Interviewer: The target is an ABM domain-containing protein from Bacillales.

Target sequence: MIIIHAYLVVDPKHREEFLTLSKSIVEGSQAEEGNITYRLFEESDQPNSFVIVERWKDQAAVDFHNQTAHFLNFVGQVPALVLEPVNAEVYEVVDN

Starting minibinder: NEEREETRELLEEAAENMAESARSFLERNADRAAEDPDFAARVLDSMGSSFSFFANLLRKNGLEDLLERFAEVYSEMFREFFEALERNR

Co-folded model of the target and the binder:
Amino acid sequence: MIIIHAYLVVDPKHREEFLTLSKSIVEGSQAEEGNITYRLFEESDQPNSFVIVERWKDQAAVDFHNQTAHFLNFVGQVPALVLEPVNAEVYEVVDN
Amino acid sequence: NEEREETRELLEEAAENMAESARSFLERNADRAAEDPDFAARVLDSMGSSFSFFANLLRKNGLEDLLERFAEVYSEMFREFFEALERNR
Repeated sequence: MIIIHAYLVVDPKHREEFLTLSKSIVEGSQAEEGNITYRLFEESDQPNSFVIVERWKDQAAVDFHNQTAHFLNFVGQVPALVLEPVNAEVYEVVDN
Repeated sequence: NEEREETRELLEEAAENMAESARSFLERNADRAAEDPDFAARVLDSMGSSFSFFANLLRKNGLEDLLERFAEVYSEMFREFFEALERNR
């Protein structure tokens, strides 16, 4: 299982554009067979500080996701909407 | 075949959008990066990671012509960014 946390600091003047763009990737990602969860959260005391929490079955599921239209559209547009470089943390859950 | 053509079209559009968005980010943040070395380092690391990620995606799909074009655009963006940093020294 692969866990991804993508942290985004969204420019307040682009908040609505970001939320609209995010609906597309959230809905598209949740429809993928390899997706376990895909959810957008906002920090309660830090407006426009977001994290996308993703859980994927395996690396093959992530590789497929990375070639989808909803993913490619998101990563292509999000740099224009943020104040900081996107920070993505990737964790592999190893079965024993 | 049709699936390869659709994949190429998606990746080509994404590459163009990513480059345009990255260039805009660099232009908007050049002054901050010149004054904040830690921020500049994070920007450069993000650009390098983004380039490596997408370049590998293009290579896996056999799109060497797009990969060459993508690398040229990113090299130009890095050059312009470093020039902007030096002007503010």

Designer: Every structure and binding outcome here is computed rather than measured.

Interviewer: Which binds more strongly, the starting design or the p.Ser50Tyr mutant?

Designer: The mutant is predicted to, and it becomes the working design. Ser50, on the binder's second helix, has no steady contact, whereas tyrosine reaches the target's Val75 and Pro79. The ring probably fills space over these nonpolar residues. Binder Met18, Ser21 and Phe25 also gain contacts, while Leu11 and Asn61 lose theirs.

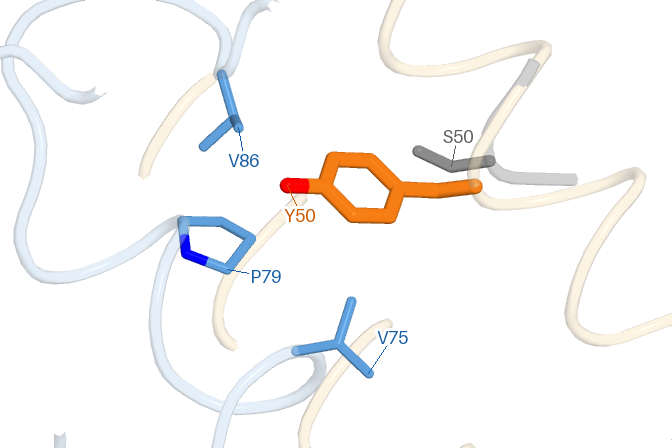
The p.Ser50Tyr site with target Val75, Pro79 and Val86, showing the old side chain in gray, the new in orange and target residues in blue. These views use one predicted model apiece and draw its polar contacts as dashes; some don't hold up in repeat predictions, and the text doesn't count them.

Interviewer: Does p.Glu2Ala + p.Ser24Ile weaken or strengthen the grip?

Designer: It strengthens the predicted grip, so both mutations are kept. Position 2 has no steady contact either way. On the first helix, Ile24 meets target Ala80, which serine did not, and binder Arg28 gains a hydrogen bond to Ala80's backbone. That nonpolar contact is the likelier cause, though neither mutation is tested alone.

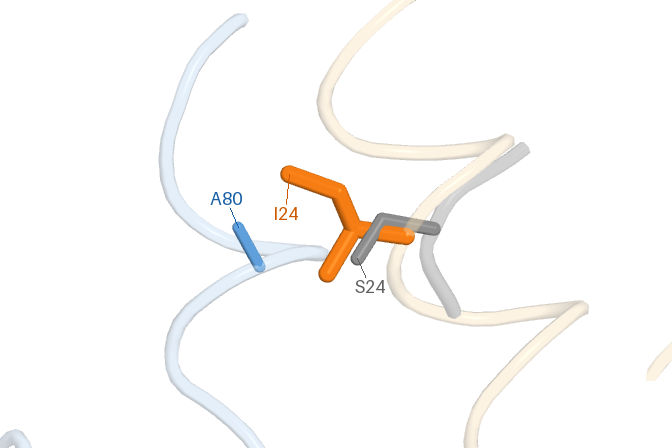
The p.Ser24Ile mutation beside target Ala80.

Interviewer: In the model, does p.Asn17Ser + p.Met47Leu tighten or loosen the complex?

Designer: Neither, so the working design stays. Ser17 lies against target Gly76, as asparagine did, and adds a hydrogen bond to its backbone. Position 47 makes no steady contact. Binder Tyr50 and Phe54 lose touch with target Val75, which may offset the new bond.

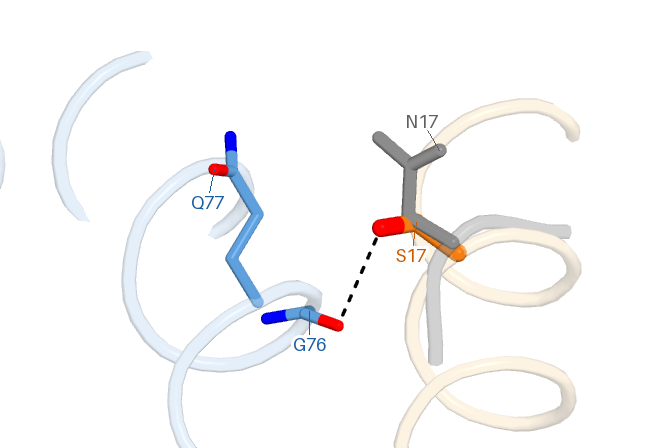
The p.Asn17Ser mutation with target Gly76 and Gln77.

Interviewer: How does p.Asn29His + p.Phe39Leu rank against the working design?

Designer: The working design is predicted to bind more strongly, and stays. Asn29 only grazes target Leu83, while histidine rests against it and hydrogen-bonds to its backbone. But Leu39 gives up phenylalanine's light contact with target Leu83 and Pro85. That loss may matter, but the effects cannot be separated.

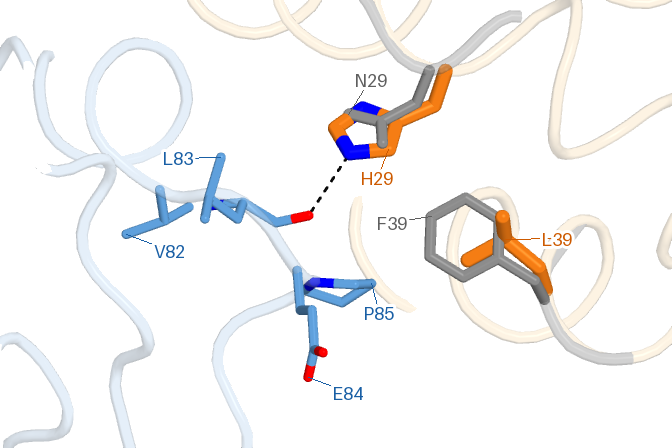
The p.Asn29His + p.Phe39Leu mutations with target Val82, Leu83, Glu84 and Pro85.

Interviewer: What does p.Phe25Ile + p.Tyr50Phe do to the grip?

Designer: It weakens the predicted grip greatly and is dropped. Phe25 spans the target's Pro79, Val82, Glu84 and Pro85, but isoleucine reaches only Glu84 and Pro85. Phe50 loses tyrosine's contacts with Val75 and Pro79, and binder Met18 and Ser21 lose their hydrogen bonds to target Gly76. Despite gains elsewhere, the binder seems less well seated around Pro79.

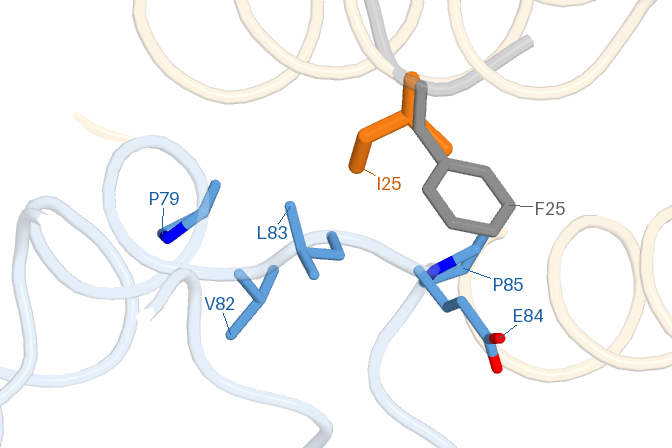
The p.Phe25Ile mutation, with the old binder laid onto the new pose, near target Pro79, Val82, Leu83, Glu84 and Pro85.

Interviewer: Is the modelled complex tighter or looser with p.Met47Leu alone?

Designer: It is essentially unchanged, and Met47 stays. Neither side chain holds a steady contact from this second-helix position, so exchanging one nonpolar residue for another probably matters little. Binder Leu57 loses contact with target Leu72 at no evident cost.

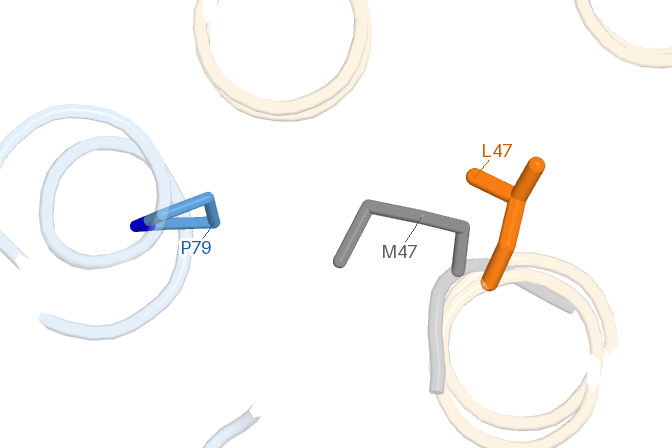
The p.Met47Leu mutation near target Pro79.

Interviewer: Which binds better, the working design or p.Asn29Phe + p.Arg42Gln?

Designer: The working design, by a large predicted margin, so it stays. Phe29 makes fuller contact with target Leu83. Arg42 brushes target Glu84 and Pro85, while glutamine brushes only Pro85, and binder Leu10 and Phe54 lose target Leu72. Removing a positive charge near Glu84 may hurt, but these contacts hardly explain so large a drop.

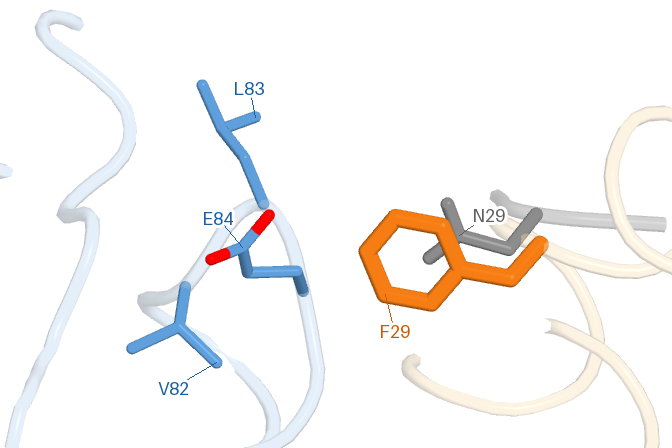
The p.Asn29Phe mutation with target Val82, Leu83 and Glu84.

Interviewer: Does p.Met18Asn strengthen or weaken the hold?

Designer: It strengthens the predicted hold and joins the working design. Met18, on the first helix, lies against target Val75, Gly76 and Pro79. Asparagine keeps the Gly76 contact, including a backbone-to-backbone hydrogen bond, and adds a hydrogen bond to Val75's backbone. A short amide seems to suit this accessible backbone, enough to outweigh some lost nonpolar contact here and at binder Tyr50 and Phe54.

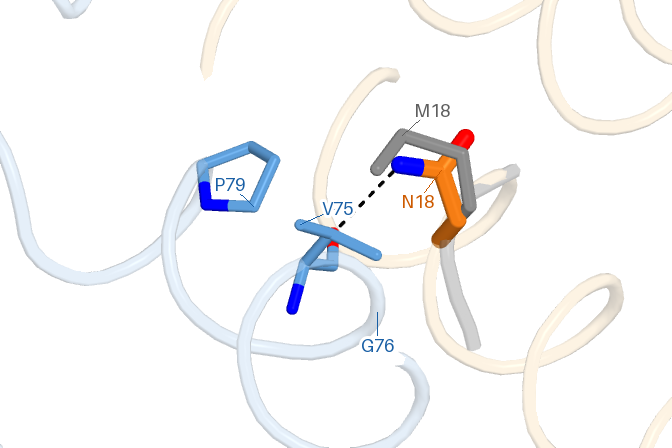
The p.Met18Asn mutation with target Val75, Gly76 and Pro79.

Interviewer: Does p.Glu3Ala + p.Ala55Thr tighten or loosen the modelled complex?

Designer: Neither, and it is not kept. Neither position touches the target steadily before or after, which probably explains the indifference. Binder Phe25 loses its contact with target Pro79 without apparent penalty.

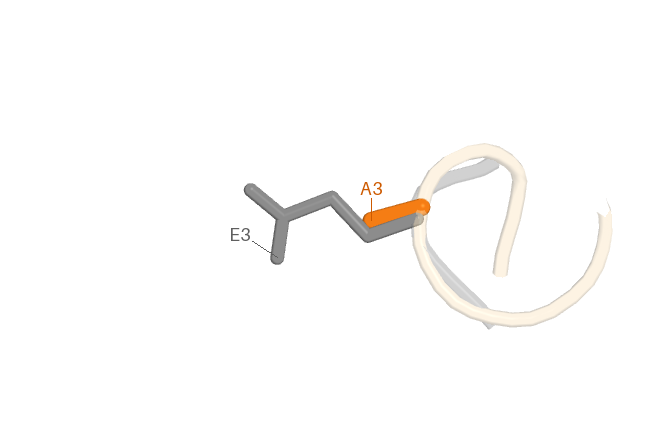
The p.Glu3Ala mutation, with no target residue close enough to be drawn.

Interviewer: Where does p.Ser21Leu + p.Ser46Asn rank?

Designer: Far below the working design in predicted binding, so it is discarded. Ser21 hydrogen-bonds to target Gly76's backbone and nestles against Gln77, Pro79 and Ala80, while Ser46 meets Pro85. The mutant cannot be placed reliably on the target, so its contacts are unknown. Larger side chains may crowd either site, and leucine cannot make serine's side-chain hydrogen bond.

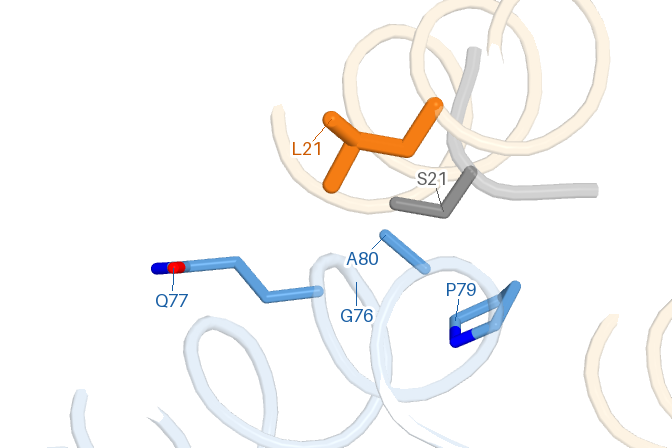
The p.Ser21Leu mutation with target Gly76, Gln77, Pro79 and Ala80.

Interviewer: Does p.Tyr50Phe alone weaken or strengthen the grip?

Designer: Neither, the predicted grip is about the same, and Tyr50 stays. Tyrosine now touches only target Pro79, whereas phenylalanine also reaches Val75 and Val86, though binder Phe25 loses Pro79. The ring appears to matter more than the hydroxyl. This points to p.Phe25Ile in the earlier drop, although that design still had Met18.

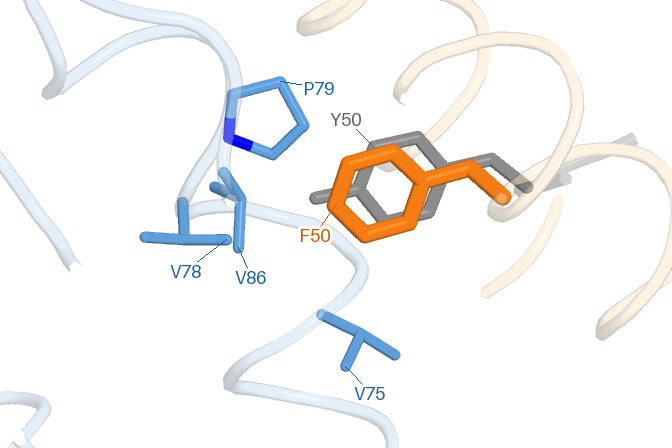
The p.Tyr50Phe mutation with target Val75, Val78, Pro79 and Val86.

Interviewer: In the model, is the complex tighter or looser with p.Phe25Arg + p.Phe53Val?

Designer: Much looser, so both phenylalanines stay. Arg25 keeps target Pro79 and Pro85 but loses Val82 and Glu84. On the second helix, Phe53 covers target Asn66, Phe71 and Leu72, while valine only skims Phe71. Either lost ring could be responsible, since neither replacement offers a broad nonpolar face.

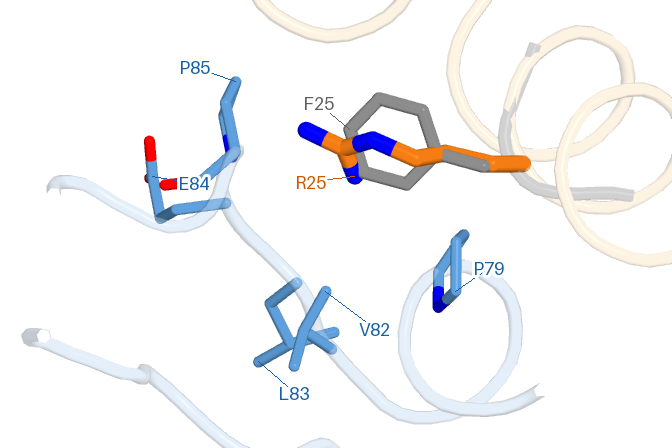
The p.Phe25Arg mutation with target Pro79, Val82, Leu83, Glu84 and Pro85.

Interviewer: Which binds more strongly, p.Asn17His + p.Ala22Val or the working design?

Designer: They look equivalent in the prediction, so nothing is carried forward. His17 meets target Gly76 as asparagine did. Val22 presses on target Pro79, which alanine scarcely reached, but binder Phe25 trades Pro79 for Leu83, and Asn18 sits less snugly on Gly76. Contact seems to be redistributed rather than added.

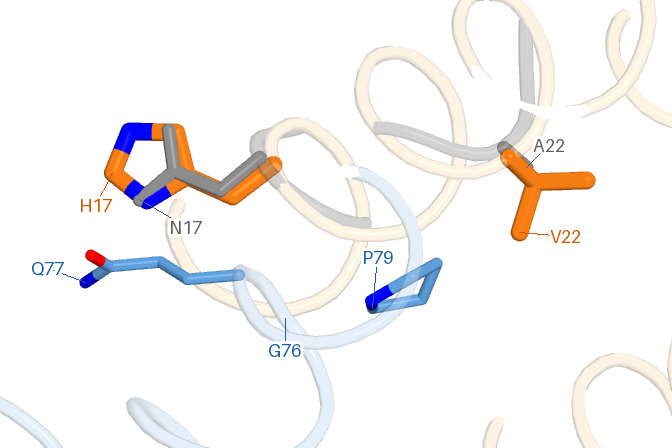
The p.Asn17His + p.Ala22Val mutations with target Gly76, Gln77 and Pro79.

Interviewer: What happens to the grip with p.Ser21Asp?

Designer: It is predicted to weaken greatly, so Ser21 stays. Aspartate still touches target Pro79 and Ala80 but loses Gln77 and the hydrogen bond to Gly76, and binder Ile24 loses Ala80. Serine's hydroxyl can donate to a backbone carbonyl, while charged aspartate cannot and is costly to bury. Together with the leucine mutant, this suggests a need for a small, neutral donor.

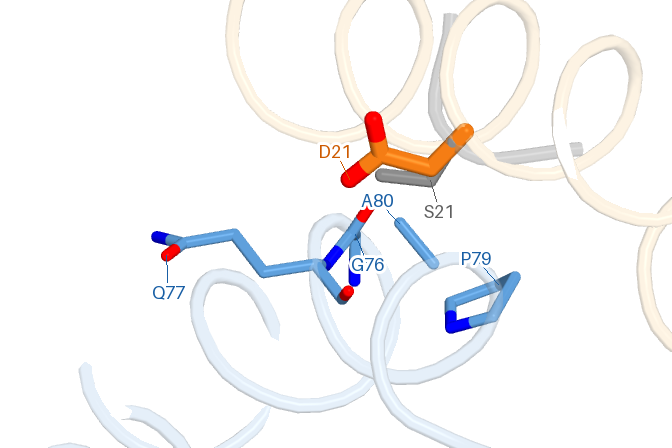
The p.Ser21Asp mutation with target Gly76, Gln77, Pro79 and Ala80.

Interviewer: Does p.Phe25Tyr + p.Phe53Tyr tighten or loosen the modelled complex?

Designer: It loosens it and is not kept. Tyr25 retains target Pro79 and Val82 and hydrogen-bonds to Leu83's backbone, but leaves Glu84 and Pro85. Tyr53 keeps phenylalanine's contacts and adds a hydrogen bond to target Asn66's backbone. The new bonds may not repay the shifted ring at 25 or the cost of taking hydroxyls out of water.

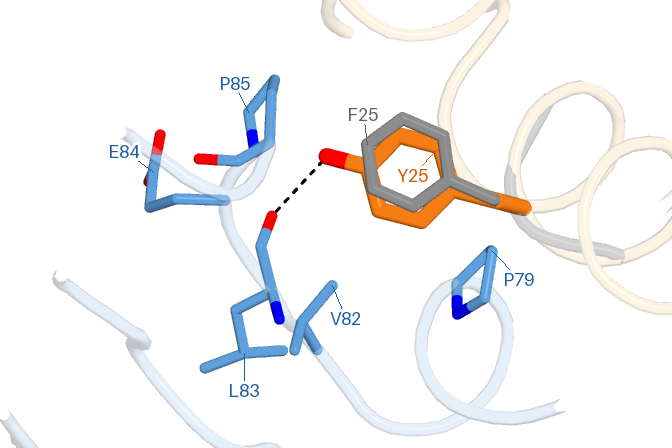
The p.Phe25Tyr mutation with target Pro79, Val82, Leu83, Glu84 and Pro85.

Interviewer: How does p.Phe54Tyr compare with the working design?

Designer: The working design is predicted to bind far more strongly, and stays. Phe54 rests on target Val75. Tyrosine keeps that contact, reaches Leu72 and hydrogen-bonds to the backbones of Leu72 and Gly76. However, binder Ala14 loses Leu72, Asn17 loses Gly76, and Asn18 loses its bond to Val75. The hydroxyl may displace the first helix from its contacts.

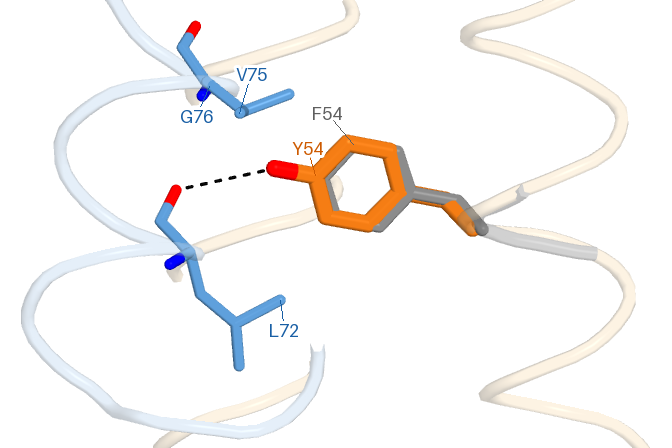
The p.Phe54Tyr mutation with target Leu72, Val75 and Gly76.

Interviewer: Which design is best overall?

Designer: The one carrying p.Glu2Ala + p.Met18Asn + p.Ser24Ile + p.Ser50Tyr. It is predicted to bind far better than the start, with a confidently modelled interface.

Final sequence: NAEREETRELLEEAAENNAESARIFLERNADRAAEDPDFAARVLDSMGSYFSFFANLLRKNGLEDLLERFAEVYSEMFREFFEALERNR

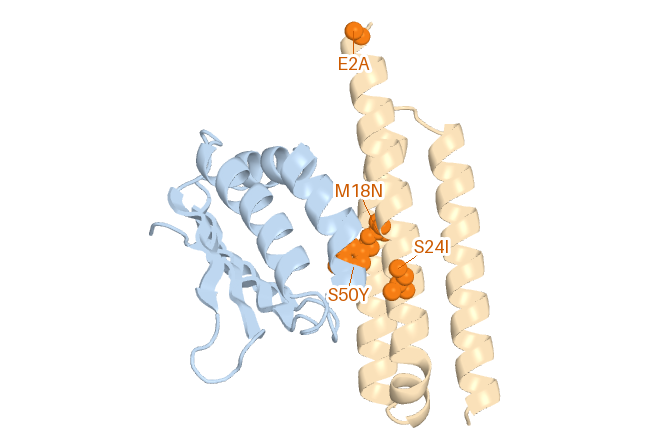
The whole final complex, with the target pale blue, the binder pale orange and side chains that differ from the start as orange spheres.

Interviewer: What does this target want from a binder?

Designer: The predictions favor small hydrogen-bond donors facing the target's backbone at Val75 and Gly76, namely binder Asn18 and Ser21, surrounded by nonpolar contacts. They favor an aromatic ring at 50 over Pro79 and phenylalanine at 54 on Val75. Evidence from paired mutations also supports Ile24 against Ala80, Phe25 across Pro79 to Pro85, and Phe53 by Phe71 and Leu72. Binder Arg28 bonds to Ala80's backbone and Arg32 forms a salt bridge with Glu84, though neither is varied. Positions 17 and 47 appear tolerant.

The predictions argue against negative charge or, less certainly, bulk at 21, against removing the rings at 25 and 53, and against adding hydroxyls to that pair or to Phe54. A new hydrogen bond seems worthwhile only when the neighboring polar anchors and the main nonpolar contacts survive.